The starting design was an antibody Fv directed at a bacterial DUF1653 domain-containing protein.

Target: MQLGIYRHYKGREYLVIGIAKYEENLEDMVIYQALYDDYTLWARKREVFEEQVDIPEAGYSGPRFQFVRPFTPEDLVAHPQALWTAR

Starting design: VH: EVQLVESGGGLVKPGGSLRLSCAASGFTDGSGVMHWVRQAPGKGLEWVSSIGSSGSYTYYADSVKGRFTISRDNSGNSLFLQMNSLRVEDTAVYYCARTSVSYDDGWPSPVLDNWGQGTLVTVSS VL: QSVLTQTPSASGTPGQRVTISCSGSRSNKGSSIGYWFQQFPGAAPQLLIYRSDSRASGVPARFSGSKSDTSASLAISGLRSEDEAHYYCAARDSRLNKWVFGGGTKVTVL

Backbone model:
């Protein structure tokens, strides 16, 4: 799974920070942050995050969250609350 | 259906104490972040306090910090606000409220969509 | 202490479009203003808009939200007498589990 900016098919963007293990069952959890409103940090099962959808009304078929690009230092100007550090 | 019902409001003199209760029902897991939000007569909404779903983490507006204590009893689906050292400016309707998650179009958003009907606290000599 | 400033009142006749605004400074992060509530006299607030432009369940399409860098707007098209209420904008701080409300706008239907 690539880290960086993902876009929901309706246009809202998220920063995927990494994958964590849920300690009770070792399930992979995608850690992702909304790049809008209050920058809420979310966790979701990896297979659910990566699911494919078919939305006839929108003319869309593909991943619910599409990888856009890596997060860059320039992106911090637009998103100063993003939980990102240069590597 | 989620229902929130506040009780314990009333008339109290400055410097007094009052304990508010909120009975919650209709939650599948009996949890969620809970809040007290108040509204002085003829005024707007003011956030007072929040408590996390386990009850371990609490948050307060500066205006009430050190005087008010939020707590919850998850076995009884109840939220509480202990109000000490009450002042005239604490006069308000106090609402119990709950943050939930909207999963519209499969993407989450926090929403404050569950509110009680409020209980009136009057602080007056 | 609210850091969100709303116009205190707005009015229109039935069928008109009414727009109310909510603003903060750059230090108050107007981009975080994503919520609107409707409150009828004697009743609790009800969620109207979240995520800046998403309507809560059961909210008519004549209500719409939008925002810019420092402000948010709620528009009521096709104004009806039942829309007479107070309207509050709000922002959330996820670190403090805190909700911040604007001062409210009274909408009057003439």
């Amino acid at each position: 799974m690539q880290l960086g900016i993902y876009r929901h098919y309706k246009g809202r963007e998220y920063l995927v920070i990494g994958i964590a293990k849920y300690e009770e069952n070792l399930e992979d959890m995608v850690i992702y942050q909304a790049l809008y409103d209050d920058y809420t940090l979310w966790a979701r099962k990896r297979e659910v995050f990566e699911e494919q959808v078919d939305i006839p009304e929108a003319g869309y078929s593909g991943p619910r969250f599409q990888f856009v690009r890596p997060f860059t230092p320039e992106d911090l100007v637009a998103h100063p609350q993003a939980l990102w550090t240069a590597r | 259906e989620v229902q929130l019902v506040e009780s314990g409001g009333g008339l109290v003199k400055p410097g007094g104490s009052l304990r508010l209760s909120c009975a919650a029902s209709g939650f599948t897991d009996g949890s969620g972040v809970m809040h007290w939000v108040r509204q002085a007569p003829g005024k707007g909404l003011e956030w007072v306090s929040s408590i996390g779903s386990s009850g371990s983490y609490t948050y307060y507006a500066d205006s009430v910090k050190g005087r008010f204590t939020i707590s919850r009893d998850n076995s009884g689906n109840s939220l509480f606000l202990q109000m000490n050292s009450l002042r005239v400016e604490d006069t308000a309707v106090y609402y119990c409220a709950r943050t939930s998650v909207s999963y519209d179009d499969g993407w989450p958003s926090p929403v404050l969509d569950n509110w009680g009907q409020g209980t009136l606290v009057t602080v007056s000599s | 202490q609210s850091v969100l400033t709303q116009t205190p009142s707005a009015s229109g006749t039935p069928g008109q479009r009414v727009t109310i605004s909510c603003s903060g400074s750059r230090s108050n992060k107007g981009s975080s203003i994503g919520y609107w509530f409707q409150q009828f006299p004697g009743a609790a607030p009800q969620l109207l808009i979240y995520r800046s432009d998403s309507r809560a369940s059961g909210v008519p399409a004549r209500f719409s939200g939008s925002k810019s860098d420092t402000s948010a707007s709620l528009a009521i098209s096709g104004l009806r007498s039942e829309d007479e209420a107070h309207y509050y904008c709000a922002a959330r701080d996820s670190r403090l589990n805190k909700w911040v409300f604007g001062g409210g706008t009274k909408v009057t239907v003439l």

All complexes described here were modeled, and every binding outcome is a prediction drawn from those models. Numbering is sequential along each chain, with binder residues marked heavy or light.

The heavy CDR-H3 loop lay across the target's strands. Heavy V101, P108 and P110 rested on target W42, and heavy W107 on target H8, K10 and R12. Heavy D105 formed a salt bridge with target K10 and hydrogen bonds with H8, Y9 and R64, while heavy G106 made a backbone hydrogen bond with target R44.

The light chain met target R12 and an acidic loop. Light R51 contacted target R12 and Y36, light D53 paired with R12, light S52 hydrogen-bonded to target D37, and light R92 and S94 held target D38. This design was the first parent sequence.

## Design 1: heavy 109 and light 94

Heavy S109Y with light S94E was predicted to bind far more weakly than the parent sequence. Heavy S109 had only grazed target Y36 and W42, while light S94 had hydrogen-bonded to the backbone of target D38. The variant had no reliable placement, so neither the added bulk nor the added charge could be singled out.

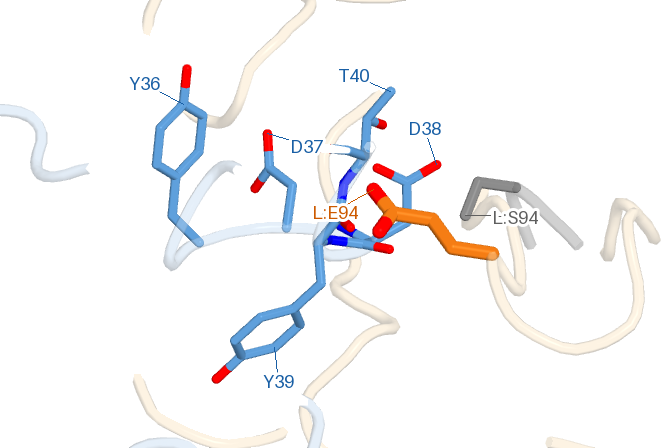
Light S94E is overlaid on the parent's pose near target D37, D38 and T40, with the old side chain gray, the new one orange and target residues blue. Dashes in these pictures mark polar contacts in a single prediction; the discussion ignores those that don't recur across predictions.

## Design 2: light 92, 93 and 94

Light R92T, D93A and S94N together were predicted to diminish binding sharply. All three CDR-L3 residues had faced target D38: R92 through a salt bridge, S94 through a hydrogen bond and D93 only marginally. Losing the arginine's charge may have mattered, but no dependable complex emerged to show it.

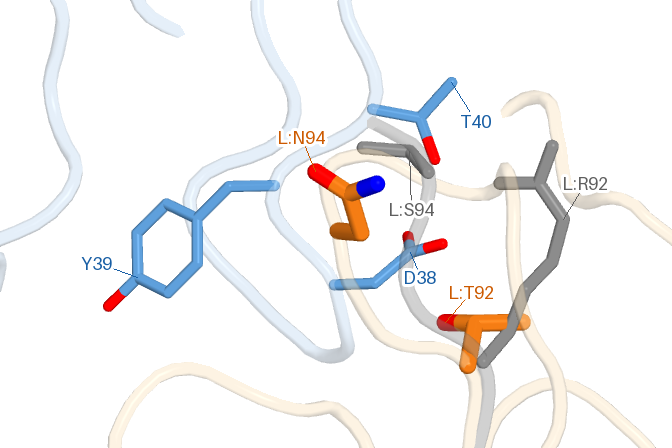
Light R92T and S94N are laid onto the parent's pose by target D38, Y39 and T40.

## Design 3: light 94

On its own, light S94Y was predicted to bind much more weakly. The model could not settle on a binding mode, suggesting that an aromatic ring fitted poorly where serine had reached the backbone of target D38.

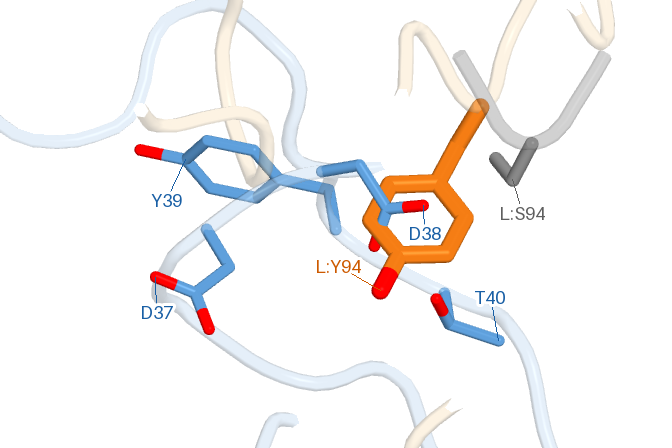
Light S94Y is superimposed on the parent's pose near target D37, D38, Y39 and T40.

## Design 4: heavy 105, light 29 and 94

Combining heavy D105Q, light K29I and light S94R was predicted to diminish binding greatly. Glutamine removed the charge that had paired with target K10, and arginine replaced the serine bonded to target D38. Light K29 had made no lasting contact. With the docking uncertain, their effects could not be separated.

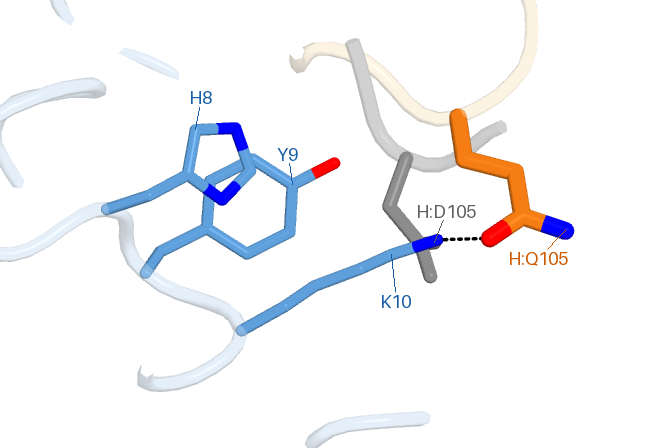
Heavy D105Q is shown with target H8, Y9 and K10.

## Design 5: heavy 110, light 34 and 94

Heavy P110L, light G34S and light S94E were together predicted to boost binding. The leucine kept proline's contact with target W42 and also reached T40. Light S34 rested against target D37, which glycine had only brushed. Light E94 gave up the hydrogen bond to target D38 and brought a like charge near it, but packed against T40.

Nearby, heavy D105 switched its salt bridge from target K10 to R64, and heavy D104 took over K10. The broader packing plausibly outweighed the repulsion, though no single replacement could be credited. All three entered the parent sequence.

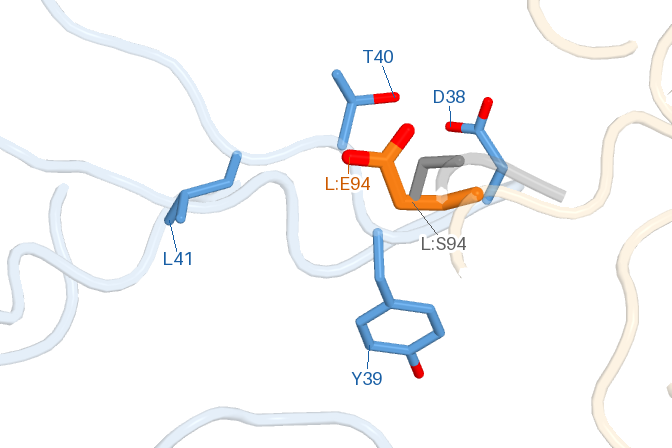
Light S94E appears beside target D38, Y39, T40 and L41.

## Design 6: heavy 105, 106 and 110

With heavy D105N, G106S and L110R, the design was predicted to bind far more weakly. Asparagine could not keep the salt bridge to target R64, serine added a side chain where glycine had bonded to target R44, and arginine put charge where leucine had covered target T40 and W42. Any of these might explain the lack of a credible complex.

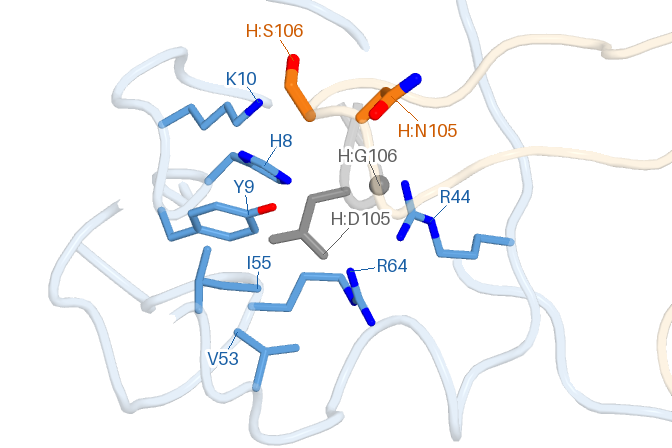
Heavy D105N and G106S are shown among target H8, Y9, K10, R44 and R64.

## Design 7: light 30

Light G30Y was predicted to diminish binding severely. The glycine had merely skimmed target Q81, so its contacts did not explain why the variant found no clear placement. CDR-L1 may have needed glycine's flexibility or small size.

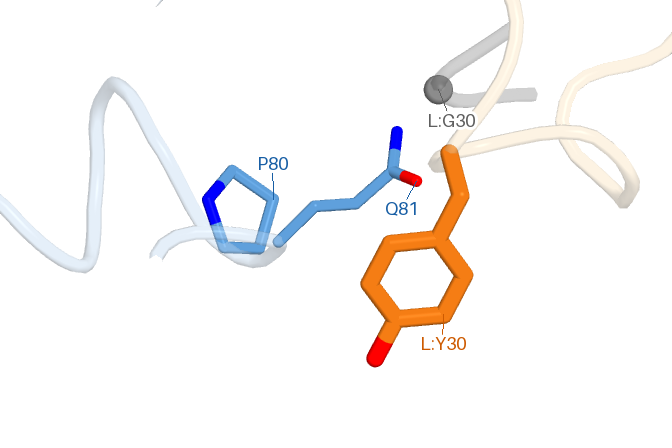
Light G30Y is overlaid on the parent's pose near target P80 and Q81.

## Design 8: heavy 105

The single replacement heavy D105V was predicted to bind much more weakly, and its position on the target was unresolved. Valine could reproduce neither aspartate's side-chain hydrogen bond to target Y9 nor its salt bridge with R64. This suggested that the pocket favored a polar, acidic side chain.

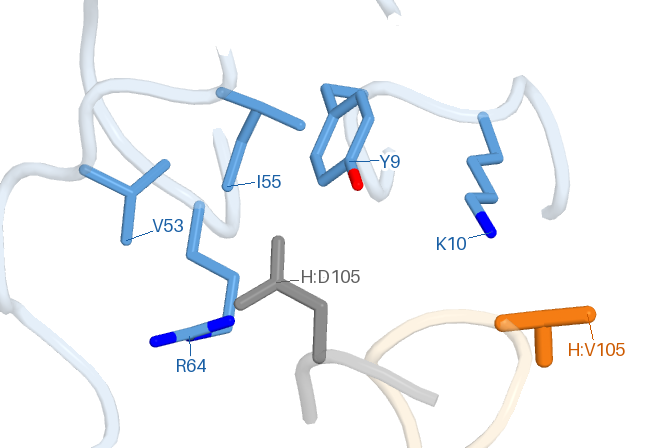
Heavy D105V is laid onto the parent's pose by target Y9, K10 and R64.

## Design 9: heavy 105, light 51 and 94

A large loss of binding was predicted for heavy D105I with light R51Y and E94Q. Isoleucine again placed hydrocarbon in the polar pocket. Light R51 had contacted target R12 and Y36, and light E94 target T40. Glutamine should have eased repulsion from target D38, but the combination gave no trustworthy arrangement.

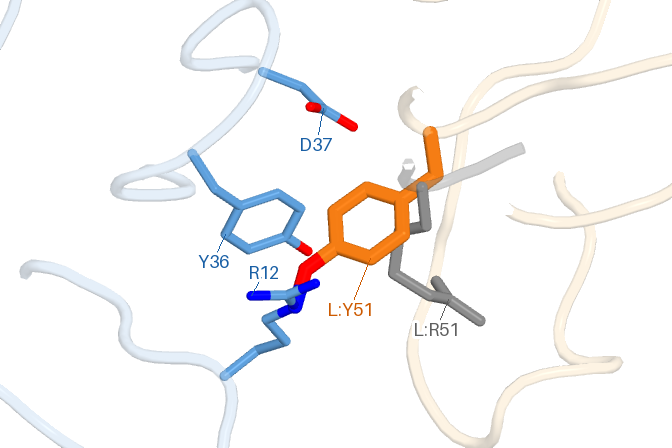
Light R51Y is shown with target R12, Y36 and D37.

## Design 10: heavy 103

Heavy Y103R alone was predicted to bind far more weakly. The tyrosine had made only slight contact with target R44, and the variant did not dock convincingly. Repulsion between the arginines was one possible cause, and altered support for CDR-H3 another.

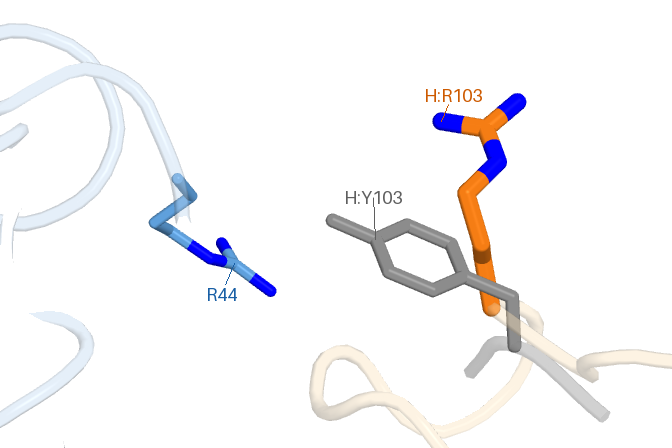
Heavy Y103R is superimposed on the parent's pose next to target R44.

## Design 11: light 32 and 52

Pairing light S32T with S52A was predicted to diminish binding greatly. Both serines had hydrogen-bonded to target D37. Alanine removed one hydroxyl, and threonine added a methyl group beside the other. Either could have disturbed the hold on D37, although the modeled complex was too uncertain to tell.

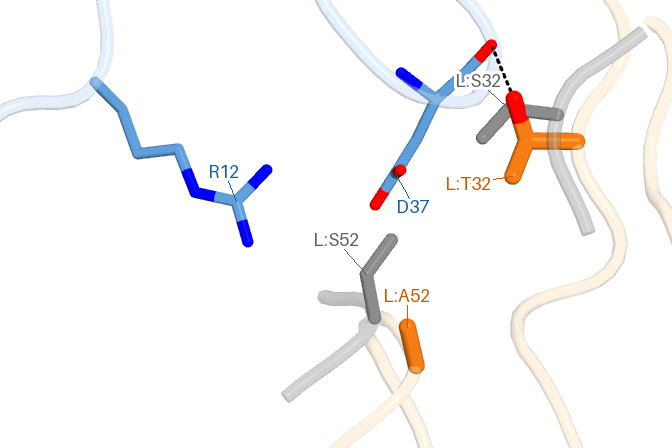
Light S32T and S52A appear with target R12 and D37.

## Design 12: heavy 103 and 109, light 35

Heavy Y103Q, heavy S109N and light Y35F gave a design predicted to bind much more weakly. The original residues had lightly touched target R44, W42 and D38, respectively. Such faint contacts did not account for the loss of a well-defined complex.

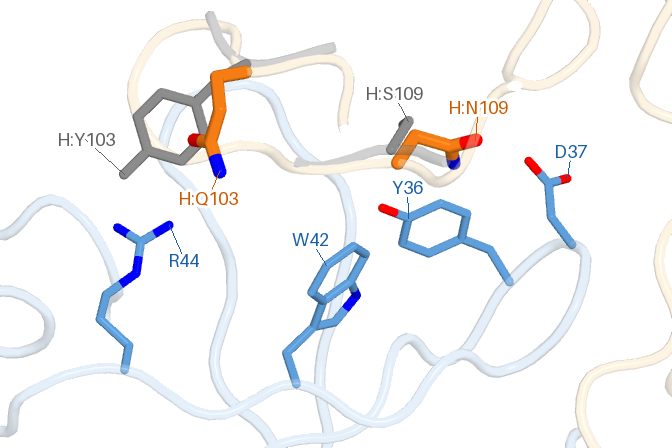
Heavy S109N and Y103Q are shown near target Y36, D37, W42 and R44.

## Design 13: heavy 107

Heavy W107E was predicted to boost binding greatly. Tryptophan had lain against target H8, K10, R12 and Y14 and hydrogen-bonded to Y14. Glutamate kept that bond and the packing on H8 and Y14, while adding a hydrogen bond to H8 and a salt bridge with R12. This basic, polar patch apparently suited a carboxylate better than a large ring.

Heavy D105 also returned from target R64 to K10, whose salt bridge with heavy D104 lapsed, and heavy P108 gained contact with target Y32. The replacement joined the parent sequence.

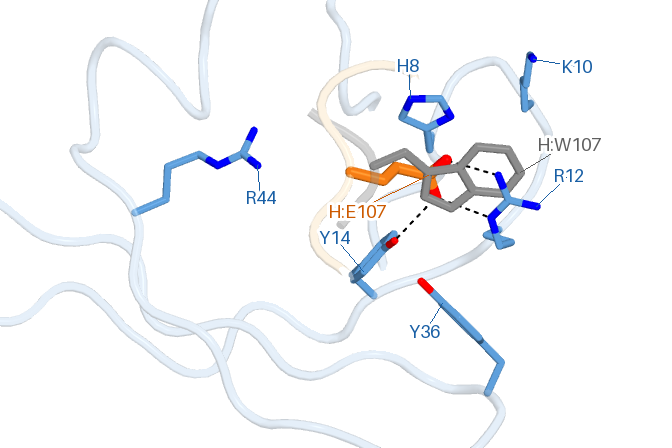
Heavy W107E is shown among target H8, K10, R12 and Y14.

## Design 14: heavy 106 and 108, light 52

Heavy G106D and P108L with light S52A were predicted to bind far more weakly. Glycine had bonded to target R44, proline had rested on target Y32 and W42, and serine had bonded to target D37. No reliable binding mode remained, perhaps because CDR-H3 changed shape or the hydroxyl was lost.

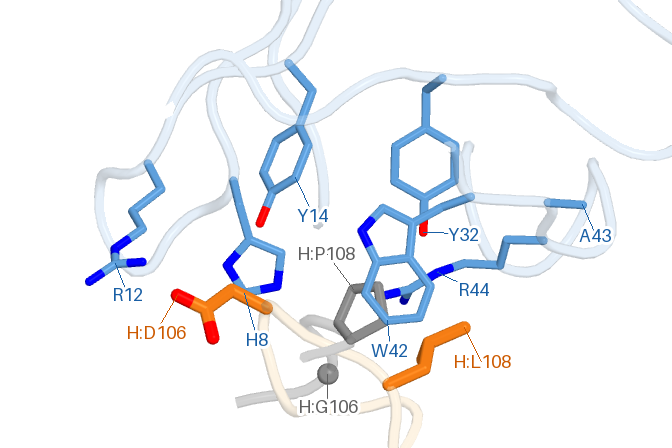
Heavy P108L and G106D appear near target Y32, W42 and R44.

## Design 15: light 28

Light N28G was predicted to leave binding about the same. Asparagine had only grazed target P80 and Q81, and glycine made no persistent contact, consistent with a peripheral position. The parent sequence kept its asparagine.

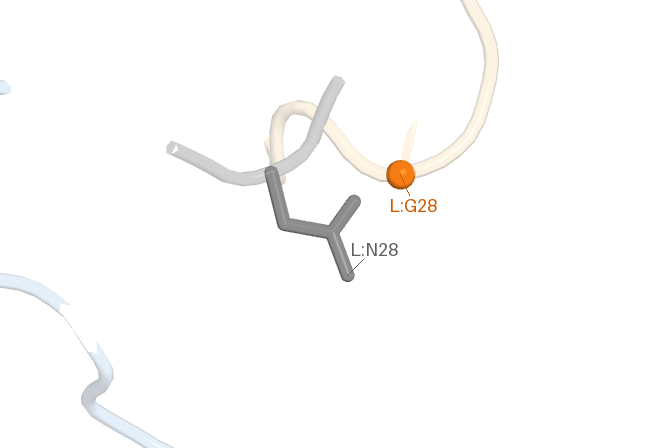
Light N28G is shown with no target residue close enough to draw.

## Design 16: heavy 109 and light 35

Heavy S109Y with light Y35R was predicted to bind more tightly. Where serine had skimmed target W42, heavy Y109 packed against target Y36 and D37 and hydrogen-bonded to D37. Light R35 turned a marginal contact with target D38 into a salt bridge, while light R92 lost its own. Light R51 and E94 gained hydrogen bonds to target Y36 and T40, respectively.

Both replacements passed into the parent sequence, with their shares of the gain unknown. Heavy S109Y had also been in design 1, which suggested that its effect depended on the surrounding residues.

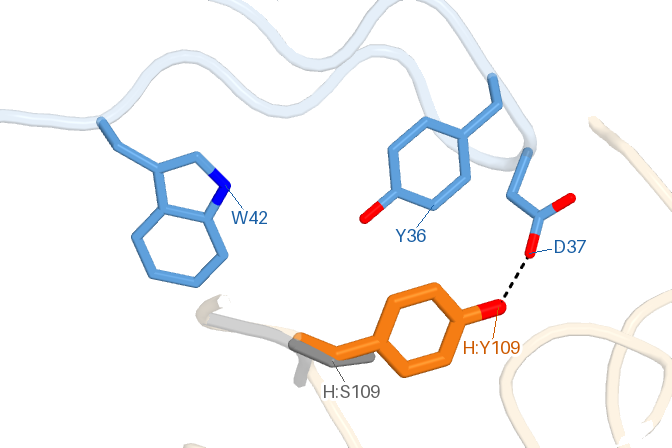
Heavy S109Y is shown with target Y36, D37 and W42.

## Design 17: heavy 105 and light 34

Heavy D105Q with light S34N was predicted to diminish binding sharply. Glutamine still touched target K10 and kept the backbone bond to H8, but lost the salt bridge and the bonds to Y9 and R64. Light N34 no longer rested on target D37. Heavy E107 and light R51 lost hydrogen bonds to target H8 and Y36, and heavy P108 left target Y32, suggesting that the interface had loosened widely.

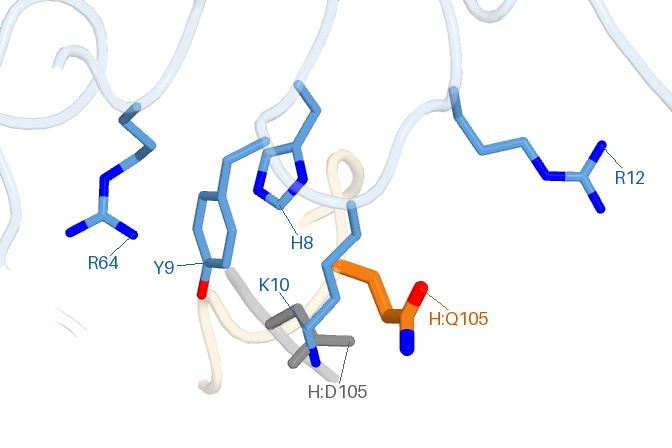
Heavy D105Q appears with target H8, Y9, K10, R12 and R64.

## What the target favored

Design 16 was the best overall, predicted to bind far more tightly than the start through a confidently modeled interface. It carried heavy W107E, S109Y and P110L with light G34S, Y35R and S94E.

Final design: VH: EVQLVESGGGLVKPGGSLRLSCAASGFTDGSGVMHWVRQAPGKGLEWVSSIGSSGSYTYYADSVKGRFTISRDNSGNSLFLQMNSLRVEDTAVYYCARTSVSYDDGEPYLVLDNWGQGTLVTVSS VL: QSVLTQTPSASGTPGQRVTISCSGSRSNKGSSISRWFQQFPGAAPQLLIYRSDSRASGVPARFSGSKSDTSASLAISGLRSEDEAHYYCAARDERLNKWVFGGGTKVTVL

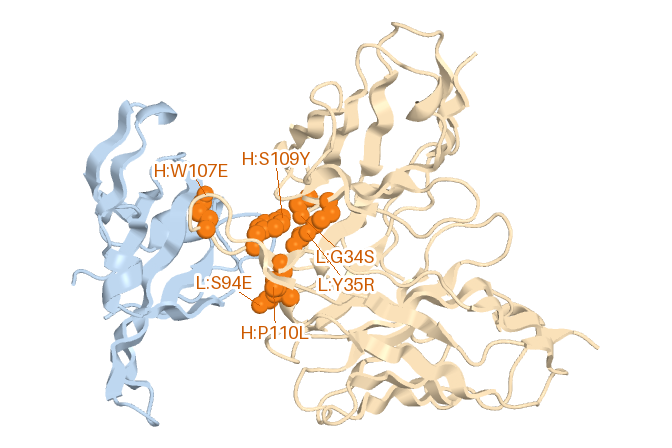
The final complex shows the target in pale blue, the binder in pale orange and side chains differing from the start as orange spheres.

The predictions favored acidic side chains facing the target's basic patch: aspartate at heavy 105 for Y9 and K10, and glutamate at heavy 107 for H8, R12 and Y14. The latter was the only gain traced to one replacement. Target W42 was best covered by nonpolar heavy V101, P108 and L110, with heavy G106 bonding to R44 alongside.

At the acidic loop, the models favored hydroxyls and positive charges. Heavy Y109, light S32, S34 and S52, and light framework K67 surrounded target D37. Light R35 and R92 met D38, light R51 held Y36, and light E94 bonded to T40.

The predictions argued against removing the charge at heavy 105, placing tyrosine at light 30 or 94, or placing arginine at heavy 103. Changes to heavy G106, heavy P108 and light S52 also accompanied large predicted losses, though only in combinations. Even residues with little target contact were often best left alone.